Engineer: The target is a DUF4176 domain-containing protein from Collinsella.

Target sequence: MIAKEDWLPVGSVVMVEGALRPLMVAGVMALDGKTNRYWDYVGVPYPEGRAGSDEGYFFDKGMVERLCQLGYLDDRGYAFQVFLEANTPAFERMRGEGRDADEGE

Starting nanobody, numbered sequentially along the chain: EVQLQESGGGLVQAGGSLRLSCAASGSLSASDLVGWYRQAPGKQREVVAVITEFFPPGYVDSVKGRFTISRDNAKNTVYLQMNSLKPEDTAVYYCNVWSLSRAGDDEWGKGTLVTVSS

Co-folded model of the target and the binder:
Amino acid sequence: MIAKEDWLPVGSVVMVEGALRPLMVAGVMALDGKTNRYWDYVGVPYPEGRAGSDEGYFFDKGMVERLCQLGYLDDRGYAFQVFLEANTPAFERMRGEGRDADEGE
Amino acid sequence: EVQLQESGGGLVQAGGSLRLSCAASGSLSASDLVGWYRQAPGKQREVVAVITEFFPPGYVDSVKGRFTISRDNAKNTVYLQMNSLKPEDTAVYYCNVWSLSRAGDDEWGKGTLVTVSS
């Protein structure tokens, strides 16, 4: 249904490398303000959800080991998927620049 | 609530072109995602193209290179330029907006019919 390289919709539940519990995708193209790094996703623990106001677990597509449940997709969800696909090159440039800036400073 | 009205449909031969218009009754904000969708007889509605004010527009694979979505903020209008039309593009075309600044619902307009004859 969704290939590993496609963007998962918010609400998807996945197993991520090293995790003892599933994560629910809560955001995409996510900025970790603490490190100024961009990640493909930010998630919260399943089933309890956000345990604290600043708790989020950042991960990339390549770290996903298993899709437990695909998130809800309606017409708006599919439209957002098309938007994300179109904006992936810009996102990759931005996070490469951020990583280069952190390392080259 | 912003109301959207589609126009510009018609009968066209394969290989031809049409330009659809999606006129908004109020101002579209920078965060609004406007989409064109289509529904062929007996099929589910599918997204075709999406646009925001500042980010690159998006297209489904079946229309890439043939369709162009654009936005004229001065006229509060979003367009879909459809070139190299094929019979499989025949559908009722709808526009809709997804707005983070307002509680939205799934209200669809009447759409505009595009018929592509072989």
């Amino acid at each position: 249904m969704i290939a590993k390289e496609d963007w998962l919709p918010v609400g998807s539940v996945v197993m991520v490398e090293g995790a003892l519990r599933p994560l629910m995708v809560a955001g995409v193209m996510a900025l970790d303000g603490k490190t100024n790094r961009y990640w493909d996703y930010v998630g919260v623990p399943y089933p309890e959800g956000r345990a604290g106001s600043d708790e989020g677990y950042f991960f990339d597509k390549g770290m996903v080991e298993r899709l437990c449940q695909l998130g809800y997709l309606d017409d708006r969800g599919y439209a957002f998927q098309v938007f994300l696909e179109a904006n992936t090159p810009a996102f990759e440039r931005m996070r490469g620049e951020g990583r280069d800036a952190d390392e080259g400073e | 609530e912003v109301q959207l009205q589609e126009s510009g449909g018609g009968l066209v031969q394969a290989g031809g072109s049409l330009r659809l218009s999606c006129a908004a009754s109020g101002s579209l904000s920078a965060s609004d995602l406007v989409g064109w969708y289509r529904q062929a007889p007996g099929k589910q509605r599918e997204v075709v193209a999406v646009i925001t004010e500042f980010f690159p527009p998006g297209y489904v694979d079946s229309v890439k290179g043939r369709f162009t979505i654009s936005r004229d903020n001065a006229k509060n209008t979003v367009y879909l330029q459809m070139n190299s039309l094929k019979p499989e593009d025949t559908a009722v075309y709808y526009c809709n907006v997804w707005s983070l600044s307002r509680a939205g619902d799934d209200e669809w307009g009447k759409g505009t019919l595009v018929t592509v004859s072989s």

The structures and effects discussed here are a structural model's predictions, unverified by measurement.

The first trial is F55W in CDR2, where the binder's Phe55 rests against target Phe83. Does it help or hurt?

Analyst: Hurts badly, by prediction. The variant has no reliable placement on the target, perhaps because tryptophan's larger ring doesn't fit there. The starting design remains the template, our best so far.

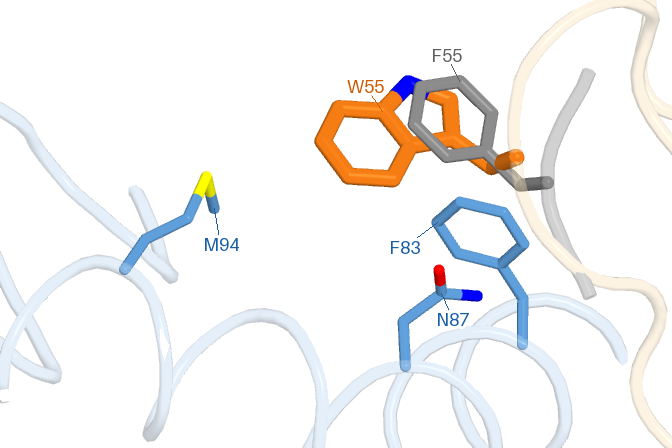
F55W near target Phe83, Asn87 and Met94, with the old side chain gray, the new one orange and target residues blue. Only one of the repeated predictions is pictured each time, with dashes for its possible hydrogen bonds; the text follows the consensus of the predictions, so the two can differ.

Engineer: S31N and V34I change CDR1 residues that make no lasting target contact. Tighter, looser or the same predicted binding?

Analyst: The same, so neither is kept. Both new residues stay off the target. Elsewhere, binder Leu33 meets target Ala79, and target Glu85 gains a salt bridge to binder Lys64 but also a like-charged neighbour in binder Asp61, which may offset it.

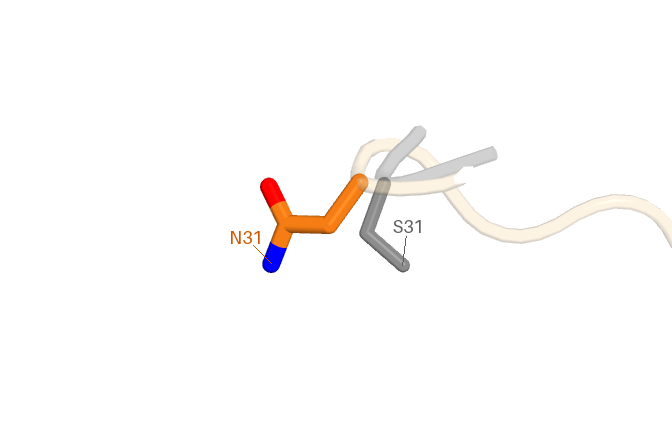
S31N, with no target residue close enough to draw.

Engineer: What's the likely effect of F55V with P56A? Binder Phe55 touches target Phe83, while binder Pro56 lies against target Asn87 and makes a backbone hydrogen bond to it.

Analyst: Likely a large loss in binding, with no dependable pose. Shrinking both side chains may unsettle the loop, but this trial can't separate the edits. Both are dropped.

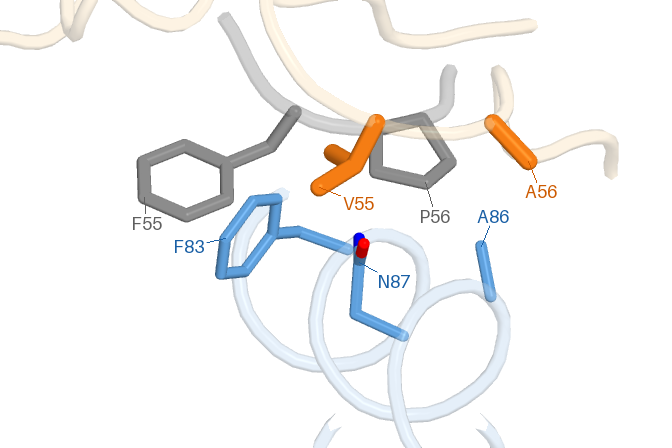
F55V and P56A near target Phe83, Ala86 and Asn87.

Engineer: Binder Val50 sits among target Ala79, Val82 and Phe83, the last shared with binder Phe55. Do V50E and F55L make the binder stickier?

Analyst: No, far less sticky in the prediction, and the pose becomes uncertain. Burying glutamate's charge in a greasy patch is a plausible cause, though F55L may contribute. The template stays.

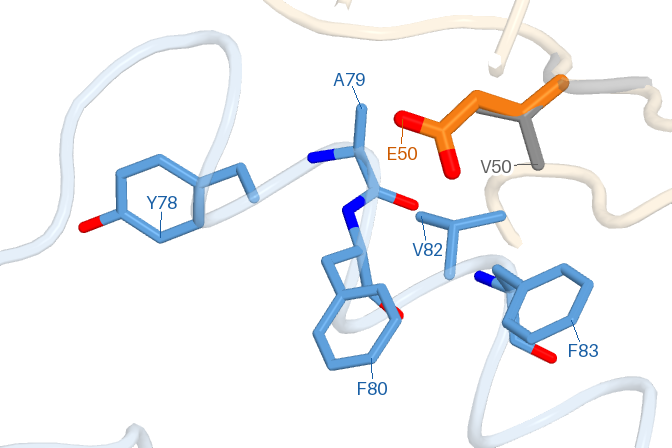
V50E, with the variant laid onto the earlier pose, near target Tyr78, Ala79, Phe80, Val82 and Phe83.

Engineer: In CDR3, Ser101 has no stable contact with the target. Does S101R help or hurt?

Analyst: Neither, as modelled, and it isn't kept. The arginine finds no partner. Binder Leu33 gains contact with target Ala79 and binder Asp61 nears the like-charged target Glu85, with no net effect.

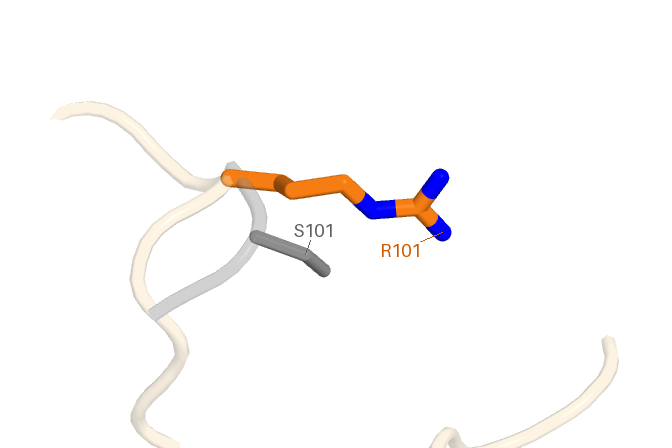
S101R, with the old binder laid onto the new pose and no target residue close enough to draw.

Engineer: Give a verdict on Y59H, where CDR2's Tyr59 just grazes target Val82: tighter, looser or the same?

Analyst: Tighter, by prediction, so it enters the template. Histidine grazes target Val82 too, which explains little. Binder Leu100 now reaches target Phe83, so the benefit may be indirect.

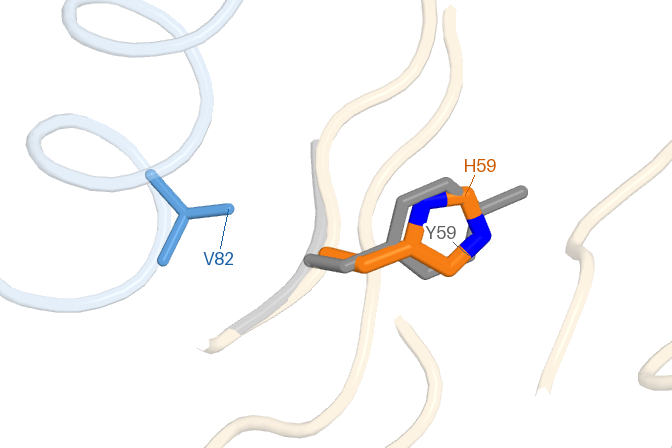
Y59H beside target Val82.

Engineer: What's the likely effect of P56A alone? The binder's proline has that side contact and backbone hydrogen bond with target Asn87.

Analyst: Likely a gain in binding, and it's carried forward. Alanine gives up the side contact but keeps the hydrogen bond, and binder Lys64 forms a salt bridge with target Glu85. Removing proline's ring may let the loop settle more comfortably.

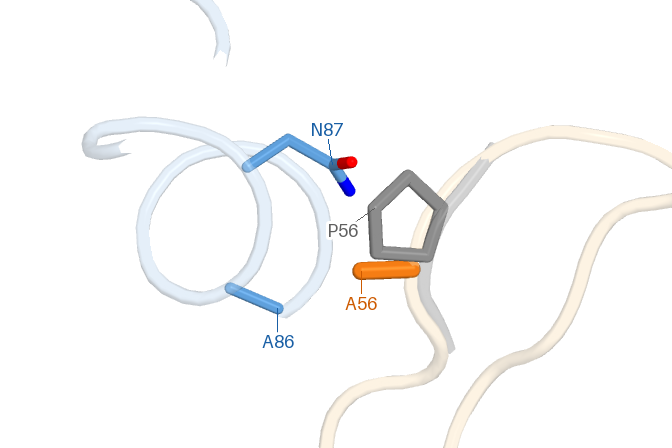
P56A near target Ala86 and Asn87.

Engineer: Next door, binder Pro57 brushes target Ala86. Does P57S make the binder stickier?

Analyst: No, it's predicted to be much less sticky, with no convincing pose, and is dropped. So light a contact hardly explains that. This proline may hold CDR2 in shape, which flexible serine would do poorly.

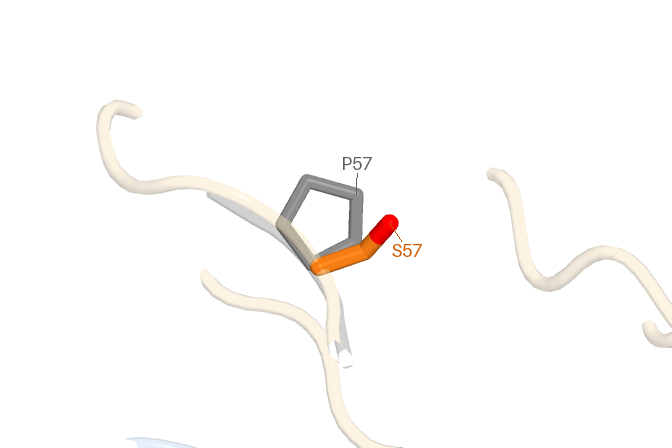
P57S, with no target residue close enough to draw.

Engineer: CDR2's Thr52 leans on target Phe83, and CDR3's Ser99 has no steady partner. Does T52V with S99N help or hurt?

Analyst: Helps, in the prediction, and both join the template. Binder Val52 still meets target Phe83, while binder Asn99 stays clear. Swapping threonine's hydroxyl for a methyl should suit an aromatic neighbour, but neither edit is isolated, so the credit goes to the pair.

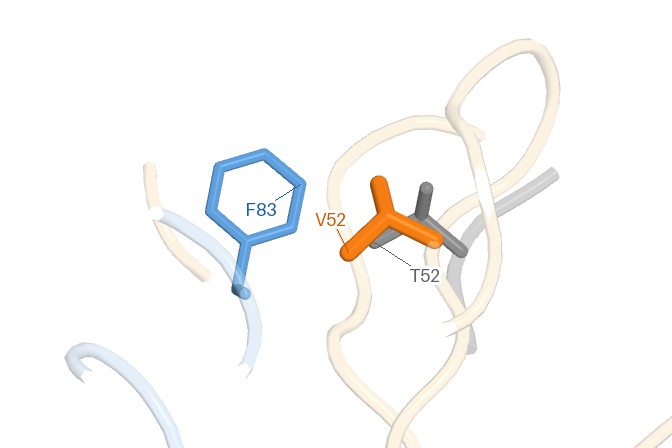
T52V beside target Phe83.

Engineer: Binder Gly58 lightly touches target Val82 and Ala86. Is G58V tighter, looser or the same?

Analyst: Far looser, by prediction, with no trustworthy pose, so glycine stays. There may be no room for a branched side chain so near the target's helix, or the loop may need glycine's backbone freedom.

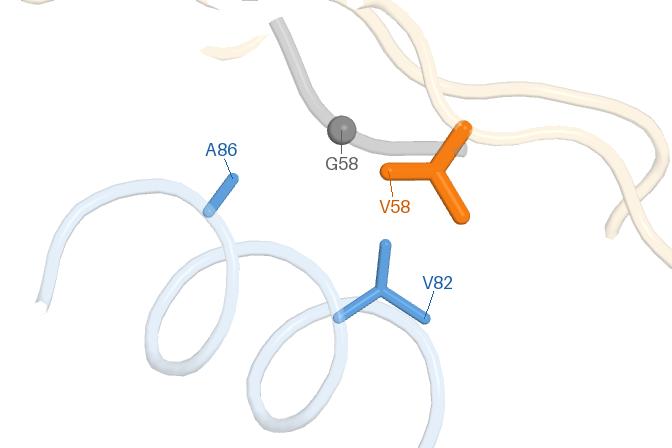
G58V near target Val82 and Ala86.

Engineer: What's the likely effect of S101R on this template, where binder Ser101 still lacks a target contact?

Analyst: Likely no real change, and it's left out. The arginine again engages nothing, so its charge probably has little to offer here.

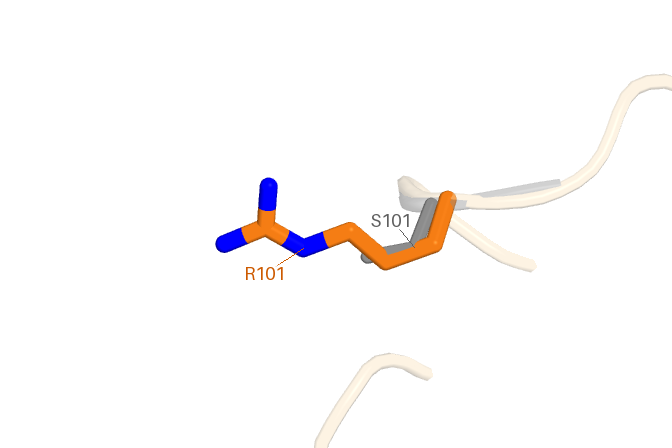
S101R, with no target residue near enough to show.

Engineer: Does S101R with the reversal H59Y make the binder stickier? Binder His59 skims target Val82, and binder Ser101 is free.

Analyst: No, about equally sticky as modelled, so the template stands. Tyrosine skims the same valine, and arginine remains unpaired. Histidine's earlier advantage doesn't show in this combination.

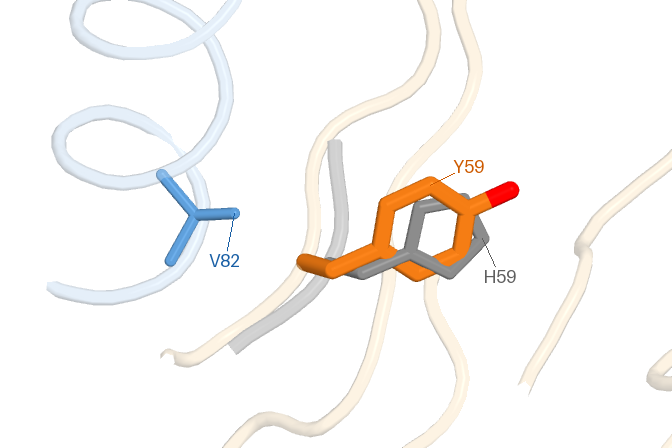
H59Y next to target Val82.

Engineer: Binder Gly58 brushes target Val82 and Ala86, and CDR3's Leu100 rests on target Phe80. Does G58L with L100Y help or hurt?

Analyst: Hurts greatly, in the prediction, leaving no reliable pose, and both are dropped. As with valine, a side chain at binder position 58 may be enough to cause this, so L100Y can't be judged separately.

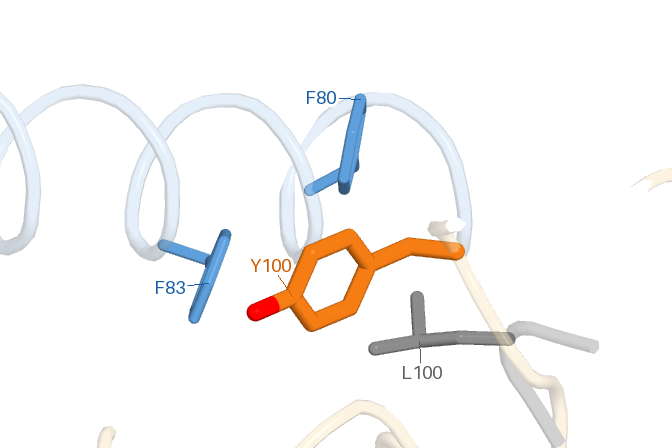
L100Y near target Phe80 and Phe83.

Engineer: CDR3's Asp105 holds no lasting contact with the target. Your verdict on D105E: tighter, looser or the same?

Analyst: The same predicted binding, so it isn't kept. Glutamate preserves the charge and also goes unpaired. Binder Asp106 forms a salt bridge with target Arg76, apparently worth little.

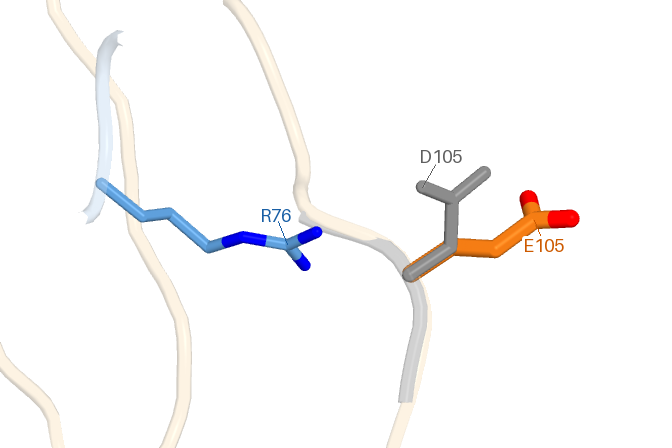
D105E near target Arg76.

Engineer: What's the likely effect of L33G with D105S? CDR1's Leu33 presses on target Phe83, while binder Asp105 is unengaged.

Analyst: Likely a loss in binding, and neither is kept. Neither new residue holds the target. Binder Trp98 gains target Ala79 and Phe83, and binder Asp106 pairs with target Arg76. But binder Leu100 leaves target Phe80, and the hydrogen bonds from binder Tyr37 to target Asp75 and binder Gly104 to target Arg76 disappear. Removing leucine may leave a gap that shifts the interface, though D105S could contribute.

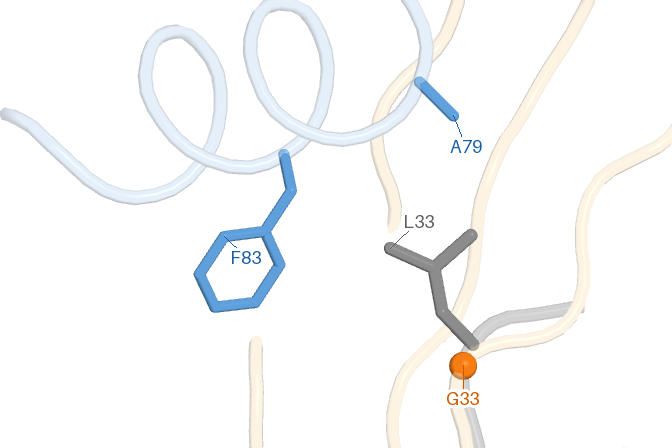
L33G near target Ala79 and Phe83.

Engineer: Does H59Y alone make the binder stickier, with binder His59 only grazing target Val82?

Analyst: No, about equally sticky by prediction, so histidine stays. Tyrosine makes the same faint contact, while binder Asp106 settles against target Arg76 and binder Leu33 leaves target Phe83. Histidine's benefit seems to depend on the surrounding sequence.

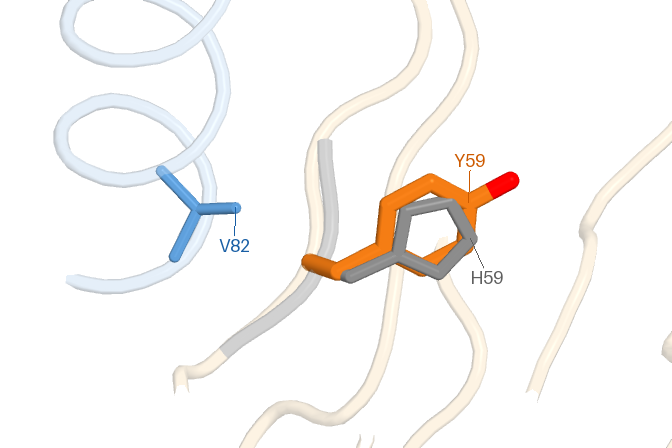
H59Y alongside target Val82.

Engineer: Binder Phe55 now lies against target Phe83 and Asn87, and binder Asp106 just reaches target Arg76. Does F55L with D106L help or hurt?

Analyst: Hurts, as modelled, so both are dropped. Binder Leu55 keeps target Phe83 but loses Asn87. Binder Leu106 lies against target Arg76, though it can't pair with the charge. Binder Tyr37 gains target Ala79 but loses its hydrogen bond to target Asp75. Either edit could be responsible.

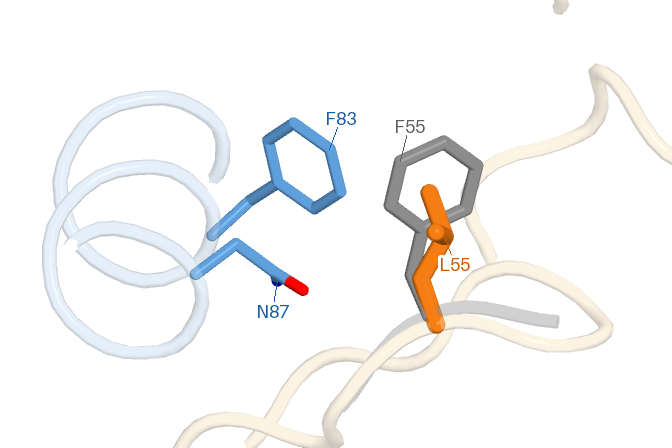
F55L near target Phe83 and Asn87.

Engineer: Give a verdict on L33I with F55L: tighter, looser or the same? Both original binder residues contact target Phe83, and Phe55 also meets target Asn87.

Analyst: Much looser, by prediction, and the template is unchanged. Binder Ile33 comes off the target, and binder Leu55 retains only target Phe83. Binder Tyr37 loses its hydrogen bond and binder Leu100 leaves target Phe80. New contacts from binder Ala56 to target Ala86 and binder Asp106 to target Arg76 don't compensate. Isoleucine's earlier branching may fit poorly, but it isn't tested alone.

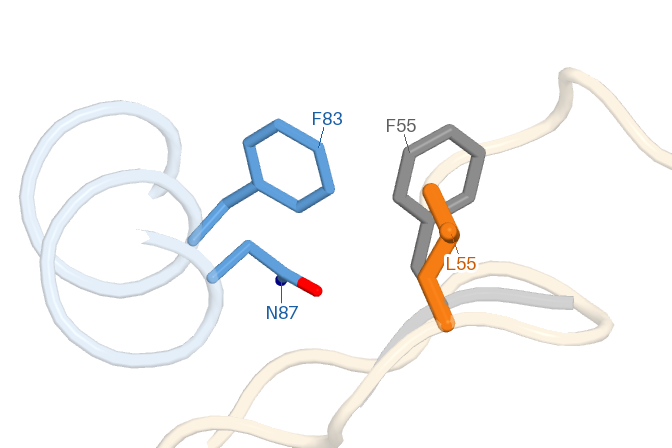
F55L beside target Phe83 and Asn87.

Engineer: What's the likely effect of F55G with W98F? Binder Phe55 covers target Phe83 and Asn87, and CDR3's Trp98 spans target Arg76 and Phe80.

Analyst: Likely no real change, so neither is adopted. Binder Gly55 only skims target Asn87, binder Phe98 keeps just target Arg76, and binder Tyr37 and Gly104 lose their hydrogen bonds. Meanwhile, binder Leu33 and Tyr37 gain target Ala79, and binder Leu100 gains target Phe83. That repacking may compensate, so a ring at binder position 55 isn't always essential.

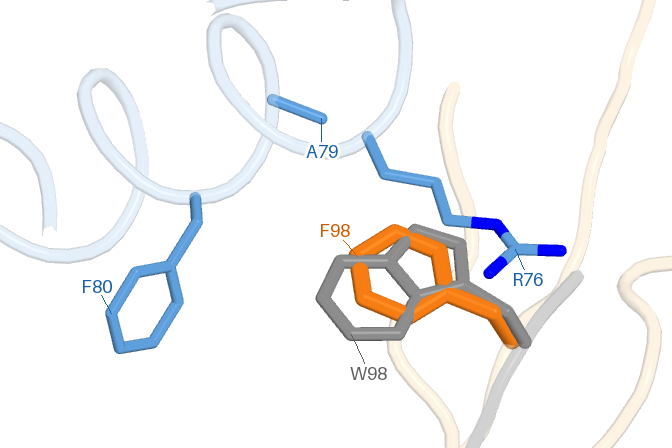
W98F near target Arg76, Ala79 and Phe80.

Engineer: Which design comes out best overall?

Analyst: The template carrying Y59H, P56A, T52V and S99N. It has a confidently modelled interface and is predicted to bind far better than the start.

Final sequence: EVQLQESGGGLVQAGGSLRLSCAASGSLSASDLVGWYRQAPGKQREVVAVIVEFFAPGHVDSVKGRFTISRDNAKNTVYLQMNSLKPEDTAVYYCNVWNLSRAGDDEWGKGTLVTVSS

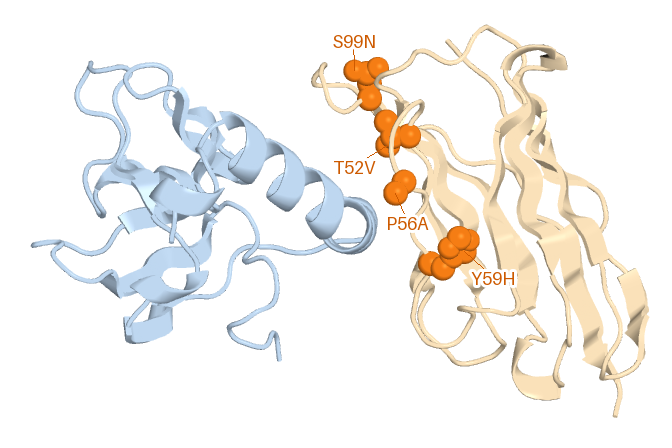
The whole final complex, with the target pale blue, the binder pale orange and side chains that differ from the start as orange spheres.

Engineer: What does this target want from a binder?

Analyst: The predictions favor hydrophobic cover for its helical face. Binder Leu33, Val50, Val52 and Phe55 gather around target Phe83. Binder Val47 meets target Tyr78 and Ala79, and binder Trp98 and Leu100 cover target Phe80.

Polar contacts flank that patch. Target Asp75 takes a salt bridge from binder Arg45, a backbone hydrogen bond from binder Tyr37 and packing from binder Trp108, all framework residues. The backbones of binder Gly104 and Ala56 hydrogen-bond to target Arg76 and Asn87, respectively.

In the binder's CDR2, the predictions favor alanine at 56, proline at 57 and glycine at 58, with histidine or tyrosine acceptable at 59. They argue against tryptophan at 55, bulk at 58 and serine at 57. Less certainly, since these edits come in pairs, they discourage a charge at 50, leucine or valine at 55 and replacing Leu33. The edits tried alone at binder positions 101 and 105, which don't engage the target, bring no predicted gain.